User: A phenylalanine sits in a loop at the binding site of this target, a putative pre-16S rRNA nuclease from the Parcubacteria group. How does an 82-residue minibinder fit against it?
Target sequence: MSNSELKRILGIDFGTKKVGIAVSDEGGNFALPKIVLPNDKDLVYNVKSIIEEENINEIVIGESVNYKGEENLVMKDTKDFVEKLKEFSDALVTFEPEFLTSSQVRNTQGESKMIDASAAALILQSFLDKRNNK
Starting binder: QSEEELIIYLFEELLEILVRAPGSDPKILERLAKEYYETFKKMFKEDAEENGIDEEEAEEVLKKLEEAYQNSLKRIRERNRQ

Folding the sequences together gives this model.
Amino acid sequence: MSNSELKRILGIDFGTKKVGIAVSDEGGNFALPKIVLPNDKDLVYNVKSIIEEENINEIVIGESVNYKGEENLVMKDTKDFVEKLKEFSDALVTFEPEFLTSSQVRNTQGESKMIDASAAALILQSFLDKRNNK
Amino acid sequence: QSEEELIIYLFEELLEILVRAPGSDPKILERLAKEYYETFKKMFKEDAEENGIDEEEAEEVLKKLEEAYQNSLKRIRERNRQ
Repeated sequence: MSNSELKRILGIDFGTKKVGIAVSDEGGNFALPKIVLPNDKDLVYNVKSIIEEENINEIVIGESVNYKGEENLVMKDTKDFVEKLKEFSDALVTFEPEFLTSSQVRNTQGESKMIDASAAALILQSFLDKRNNK
Repeated sequence: QSEEELIIYLFEELLEILVRAPGSDPKILERLAKEYYETFKKMFKEDAEENGIDEEEAEEVLKKLEEAYQNSLKRIRERNRQ
């Protein structure tokens, strides 16, 4: 077993213009905001680089639904992005509900990198809390 | 102004998760709080430069980030003396 490389979990807040990225700490208990990437033609390539750099074996992506539980338009683009990631990575992809955090980001128009990265961290943190029975 | 309020809110939410974490090593929690703080400072400074935010407004946000960070350290330390 690799004793110097710890597998980490990537959190993603997928937006129409920007994508917020977070990574779990080495113990798998806390989410750390990492970076914001433009949602452009290079997005998949840039995320692939992060997956390799951080030794990611699991990806948590926010699931945006309206209050009726219906997928919004950004979720269609999110699912297309996931399909492209699967062409080069075997990382497990899990969708995490983001009703509270997503609403706050959408309402402020999400212009700040810090807001987008923080949203990704909160999505990942919610997943980590559930996994760790917190 | 509302964007700045959301930035502070989100930072405080992440810090609160650390402060309330049961059974965690306080030195690990302090290191993570510092990582959150340094990351938020860096990203905010980048946003301020890109969006042309006034220097006085930016300094006020940075001050609030530091206050929240210092409060989180105090709470982590006090909790572990109990």

Model: All structures here are computed, and so is every verdict on whether binding rises, falls or holds; nothing is measured. That residue is the target's Phe30, and the binder surrounds it with Ile17, Leu18, Ala21, Leu29 and Leu32. The binder's first two helices also cover the target's Pro33, Met114 and Ile115, while acidic side chains meet its Lys113. Each variant is compared with the baseline, the best design so far.

User: Which way does predicted binding move with I17Y?

Model: Downward. In helix 1, the binder's Ile17 packs against the target's Phe30 and Gln125. Tyrosine keeps Gln125 and reaches Asp129 but leaves Phe30, so it may be too long for this hydrophobic contact. The distant salt bridge from binder Glu46 to target Lys113 also disappears. Ile17 stays.

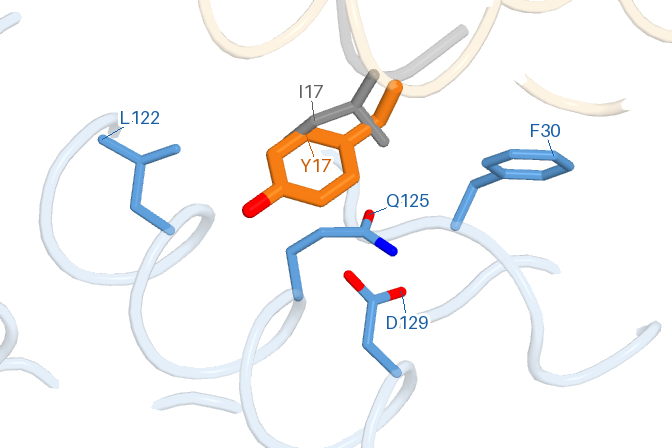
I17Y is shown with the target's Phe30, Leu122, Gln125 and Asp129, with the old side chain gray, the new one orange and target residues blue. Each close-up shows one of several predicted models, with close polar atoms joined by dashes; the description keeps to bonds found in a majority of the models.

User: Is the binder predicted to bind better with D47L?

Model: No, far worse. Asp47, in helix 2, hydrogen-bonds to the target's Ser112 and the backbone of Lys113, and packs against both. Leucine's side chain cannot accept hydrogen bonds, and its placement in the model is uncertain. The aspartate probably acts as a polar anchor, and it is kept.

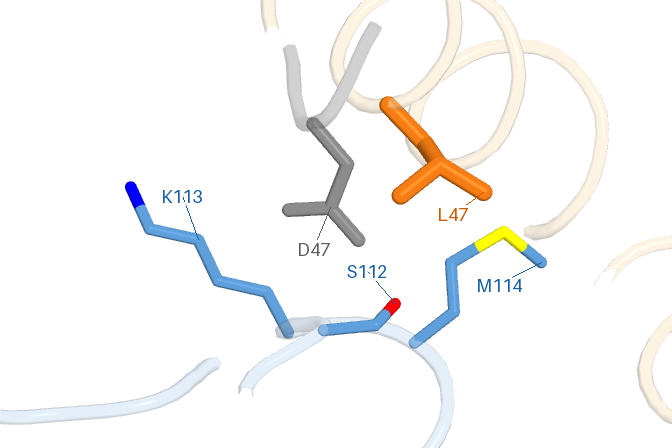
D47L is shown with the target's Ser112, Lys113 and Met114.

User: Would you expect M43L to help the binder engage the target?

Model: Yes, it should help. Met43, in helix 2, touches the target's Ile35, Met114 and Ala117. Leucine gives up Ile35 and Ala117 and rests against Lys113 and Met114. The contacts alone don't explain the gain, though leucine is less flexible and may settle there at less cost. M43L joins the baseline.

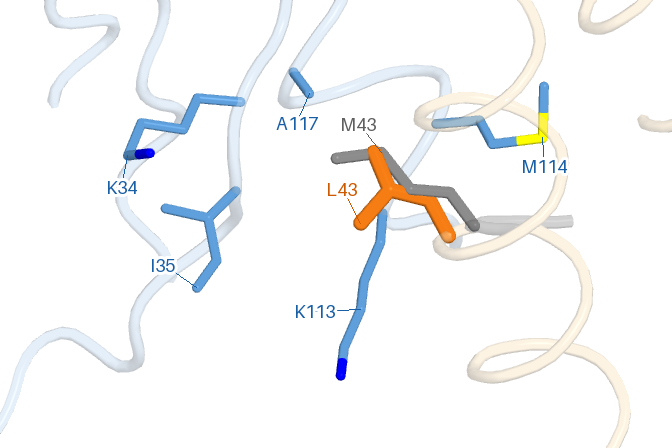
M43L is shown with the target's Lys34, Ile35, Lys113, Met114 and Ala117.

User: Is A21W likely to make the binder stickier?

Model: No, likely much less sticky. Ala21 lies in the loop after helix 1, against the target's Phe30. Tryptophan keeps that contact and adds the target's Asn29 and Lys134. Those neighbors are polar, and the large ring may crowd the arrangement around Phe30. Alanine stays.

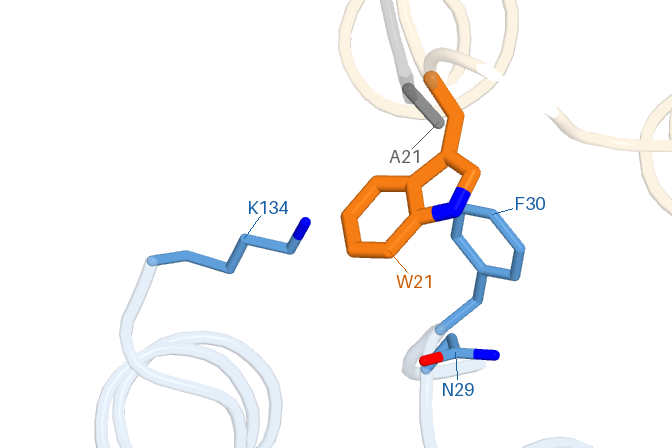
A21W is shown with the target's Asn29, Phe30 and Lys134.

User: Does E50Y+N51R strengthen binding in the predictions?

Model: No, predicted binding gets much weaker. Both positions are in helix 2. Glu50 forms a salt bridge with the target's Lys113, whereas tyrosine finds no stable partner. Asn51 only grazes the target's Glu111, and arginine only grazes Ser112. Binder Leu43 and Glu46 also lose hold of Lys113. Removing an acid and adding a positive charge near that lysine could both hurt, so neither mutation can be singled out. Both are dropped.

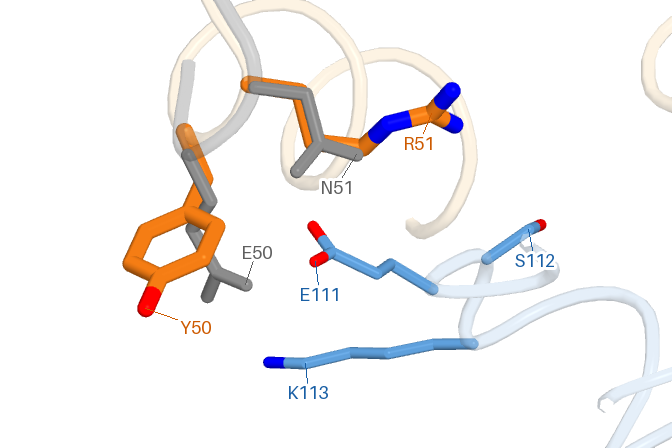
E50Y+N51R is shown with the target's Glu111, Ser112 and Lys113.

User: What direction is predicted for L43V+E46Y?

Model: Sharply downward. In helix 2, valine keeps leucine's contacts with the target's Lys113 and Met114, but tyrosine replaces Glu46's salt bridge to Lys113 with a glancing touch. Binder Ile7 and Phe44 lose the target's Met114, and Thr39 loses Pro33, although Glu3 gains a hydrogen bond to the target's Glu111 backbone. The lost charge, the shorter valine or both may loosen the fit. The baseline stands.

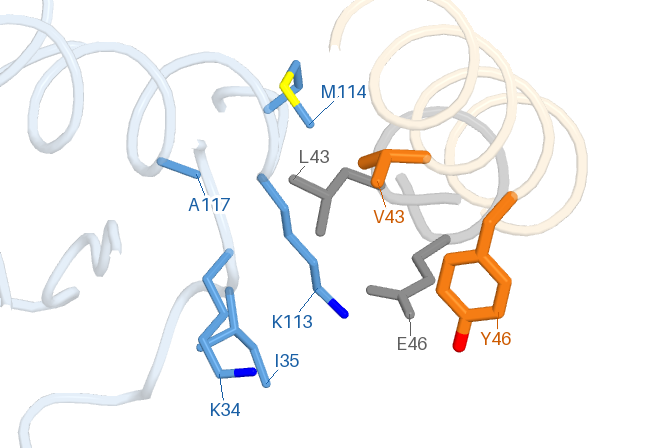
L43V+E46Y is shown with the target's Lys34, Ile35, Lys113, Met114 and Ala117.

User: Does the modelled binder bind better with S24H+F40L?

Model: Yes, far better. In the loop, Ser24 hardly reaches the target's Phe30, while histidine packs against it. In helix 2, Leu40 touches the target's Pro33 and Met114, as phenylalanine does. Elsewhere, binder Phe11 gains the target's Met114, Leu14 gains Leu122, and Asp47 adds a hydrogen bond to the Met114 backbone. A smaller residue at 40 may let the helices seat more closely while histidine covers Phe30, but their shares cannot be separated. Both enter the baseline.

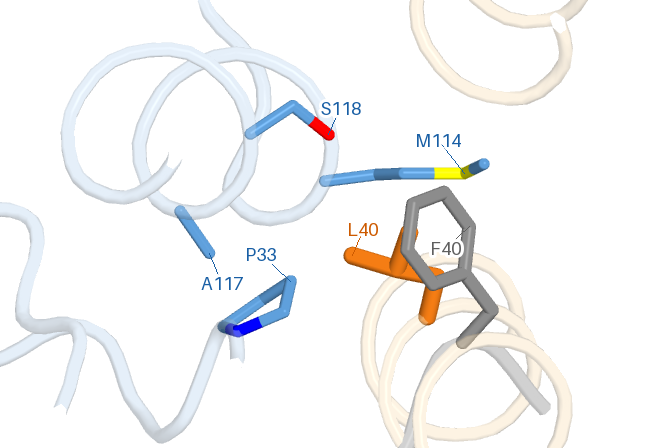
F40L is shown with the target's Pro33, Met114, Ala117 and Ser118.

User: Should F44L+E46Y help engagement?

Model: No, it should hinder engagement greatly. In helix 2, Leu44 packs against the target's Met114, which Phe44 now only brushes, but Tyr46 again forfeits the Lys113 salt bridge. Binder Phe11 and Leu65 lose Met114, and Asp47 loses its bond to that residue's backbone, while Leu14 picks up the target's Pro33. E46Y is a suspect, being shared with the L43V variant, but neither variant isolates it. Neither mutation is kept.

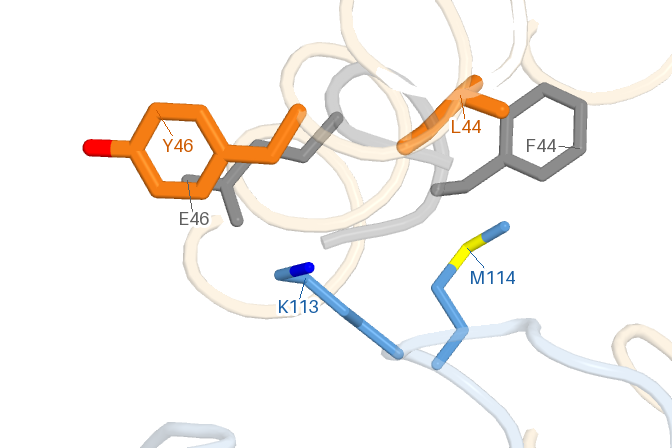
F44L+E46Y is shown with the target's Lys113 and Met114.

User: Is the binder likely to be stickier with L32E?

Model: No, likely less sticky. The binder's Leu32, in helix 2, lies against the target's Phe30 and the target's own Leu32. Glutamate keeps the leucine contact, loses Phe30 and brings a negative charge near the target's Asp25. Binder Glu35 also loses the target's Leu32. Repulsion and poorer hydrophobic packing are plausible causes, and leucine stays.

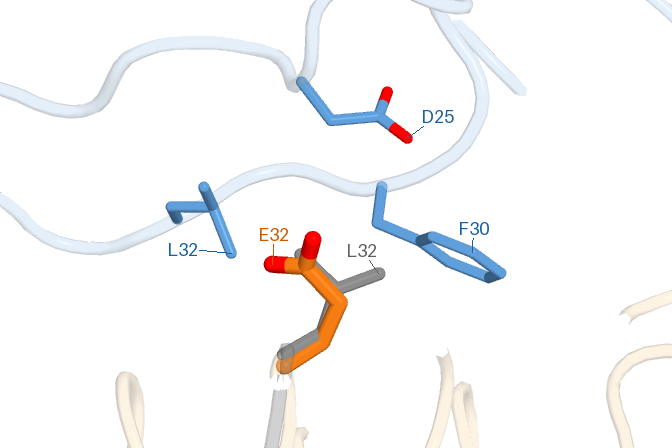
L32E is shown with the target's Asp25, Phe30 and Leu32.

User: Is H24F predicted to strengthen binding?

Model: No, predicted binding stays about the same. Phenylalanine at this loop position packs against the target's Phe30, as histidine does, and adds Asn29. Binder Asn51 also gains a hydrogen bond to the target's Glu111 backbone. Either ring seems to cover Phe30 adequately, and His24 remains.

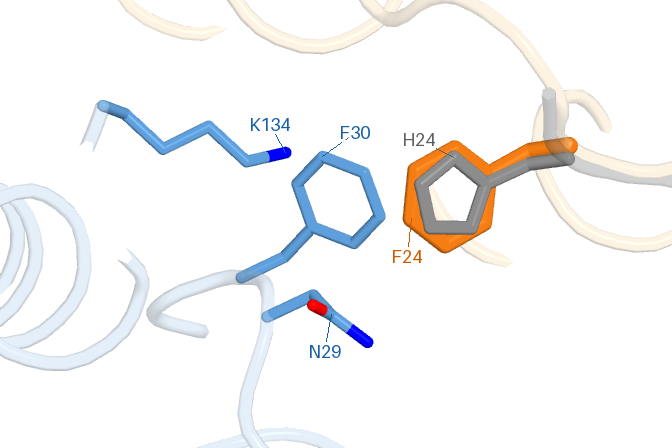
H24F is shown with the target's Asn29, Phe30 and Lys134.

User: For N51M, does predicted binding go up or down?

Model: It moves in neither direction. Asn51, in helix 2, scarcely meets the target's Glu111, while methionine packs against Glu111 and Ser112. These polar loop residues probably offer a hydrophobic side chain little reward. The baseline keeps asparagine.

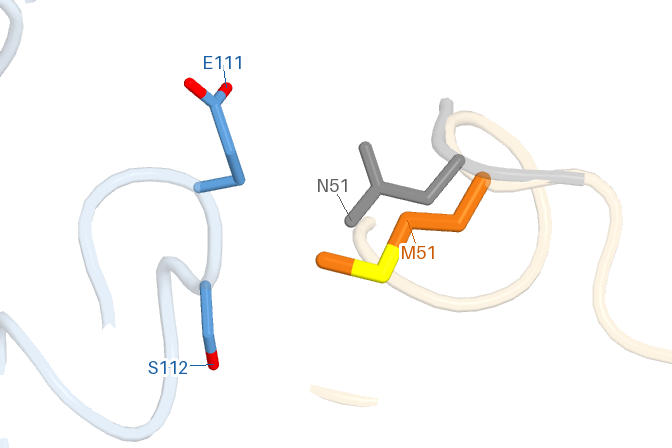
N51M is shown with the target's Glu111 and Ser112.

User: Is binding expected to be better with I8V?

Model: No, it is expected to be about the same. Neither isoleucine nor valine at this helix 1 position makes lasting contact with the target, so losing a methyl group plausibly matters little. The bond from binder Asn51 to the target's Glu111 backbone appears again, without evident benefit. Ile8 stays.

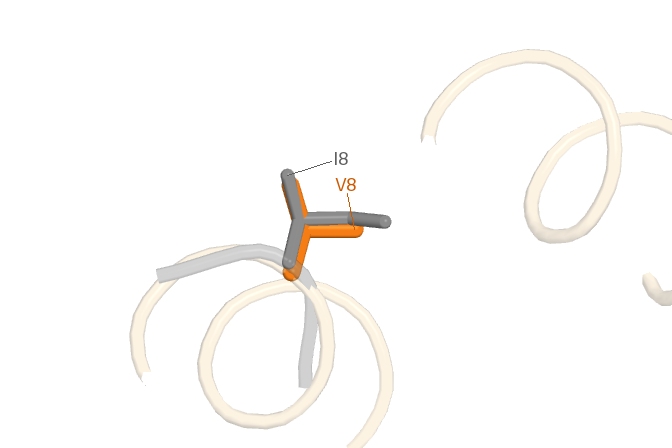
I8V is shown with no target residue close enough to draw.

User: Would you expect L6A+H24F to help engagement?

Model: No, engagement seems unaffected in the predictions. Leu6, in helix 1, packs against the target's Ile115, whereas alanine only skims Ile115 and Val105. Binder Tyr9 gains contact with Val105, perhaps compensating, and Phe24 again meets the target's Asn29 and Phe30. Since H24F alone is neutral, Leu6 looks dispensable. The baseline is unchanged.

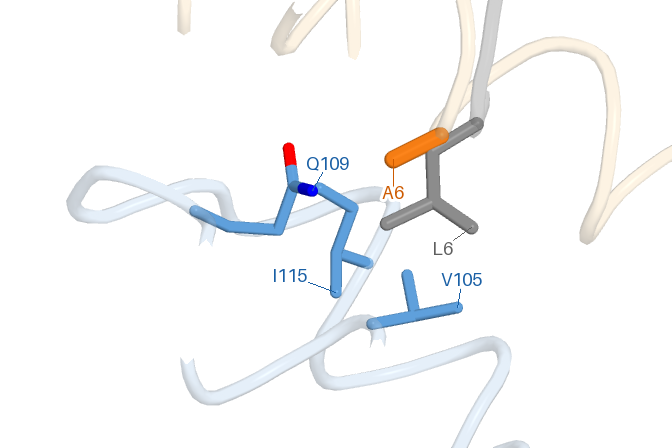
L6A is shown with the target's Val105, Gln109 and Ile115.

User: Is I7V likely to make it stickier?

Model: No, stickiness is likely unchanged. Ile7, in helix 1, rests on the target's Met114 and Ile115, and valine reaches both. The shorter branched side chain apparently supplies enough hydrophobic surface. Isoleucine is retained.

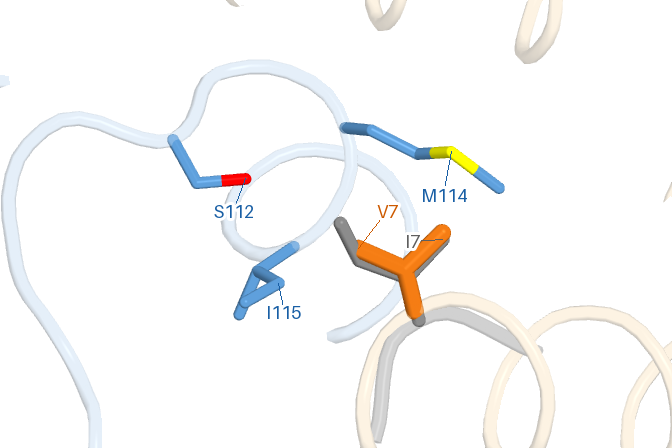
I7V is shown with the target's Ser112, Met114 and Ile115.

User: Does L29F+E46A strengthen computed binding?

Model: No, computed binding gets weaker. In helix 2, Phe29 packs against the target's Phe30 as leucine does, but binder His24 loses its contact there. Ala46 cannot form the salt bridge and hardly touches the target's Lys113. Crowding around Phe30, the missing charge or both could be responsible. Neither mutation is carried forward.

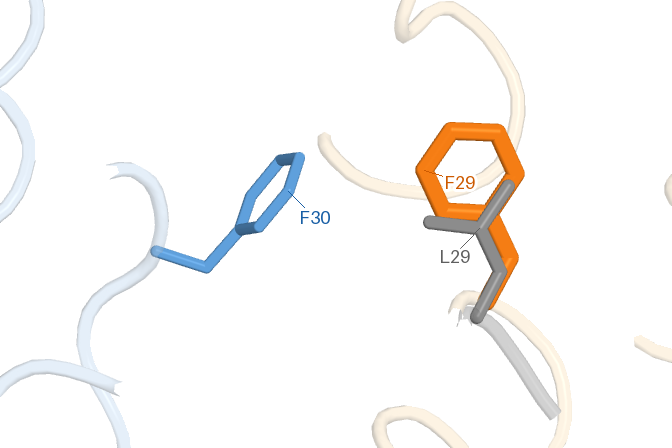
L29F is shown with the target's Phe30.

User: Which direction is predicted for P22E+H24V?

Model: There is no directional change. Both positions lie in the loop, where neither proline nor glutamate at 22 holds on to the target. Val24 packs against the target's Phe30 as histidine does, suggesting that a ring is not essential there. Binder Asn51 again gains its bond to the target's Glu111 backbone. The baseline stays as it is.

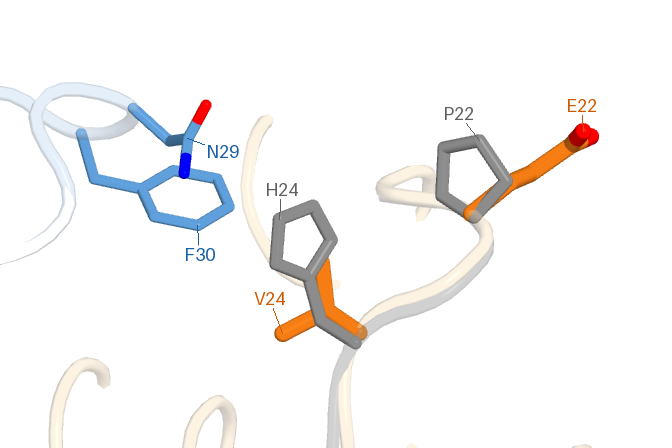
P22E+H24V is shown with the target's Asn29 and Phe30.

User: Which design comes out best overall?

Model: The one carrying S24H+F40L+M43L. It is predicted to bind far better than the starting design, and its interface is modelled with confidence.
Final binder: QSEEELIIYLFEELLEILVRAPGHDPKILERLAKEYYETLKKLFKEDAEENGIDEEEAEEVLKKLEEAYQNSLKRIRERNRQ

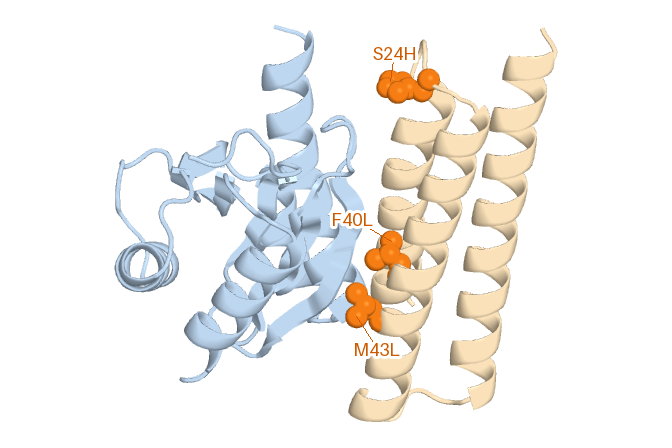
The final complex is shown with the target pale blue, the binder pale orange and the side chains that differ from the start as orange spheres.

User: What does this target want from a binder?

Model: The predictions favor snug, mostly hydrophobic packing at two patches, with an acidic edge. Around the target's Phe30, they favor binder Ile17, a small Ala21 and an uncharged Leu32, alongside Leu18 and Leu29. Position 24 can make its contact with histidine, phenylalanine or valine. Across the target's Pro33, Met114 and Ile115, they favor leucine at binder position 43, leucine at 40 (seen only together with His24), and isoleucine or valine at 7. Leu10, Phe11 and Tyr36 also contribute contacts there, though none is varied.

At the target's Ser112 and Lys113, the predictions favor Asp47 for its hydrogen bonds. Glu46 and Glu50 look worth keeping for their salt bridges, although each is changed only alongside another mutation. Binder positions 6, 8, 22 and 51 tolerate some change.

The predictions argue against large aromatics at binder positions 17 and 21, a negative charge near the target's Asp25, and a hydrophobic replacement for Asp47. They also give no reason to add contacts for their own sake, since Trp21 touches more of the target and fares far worse.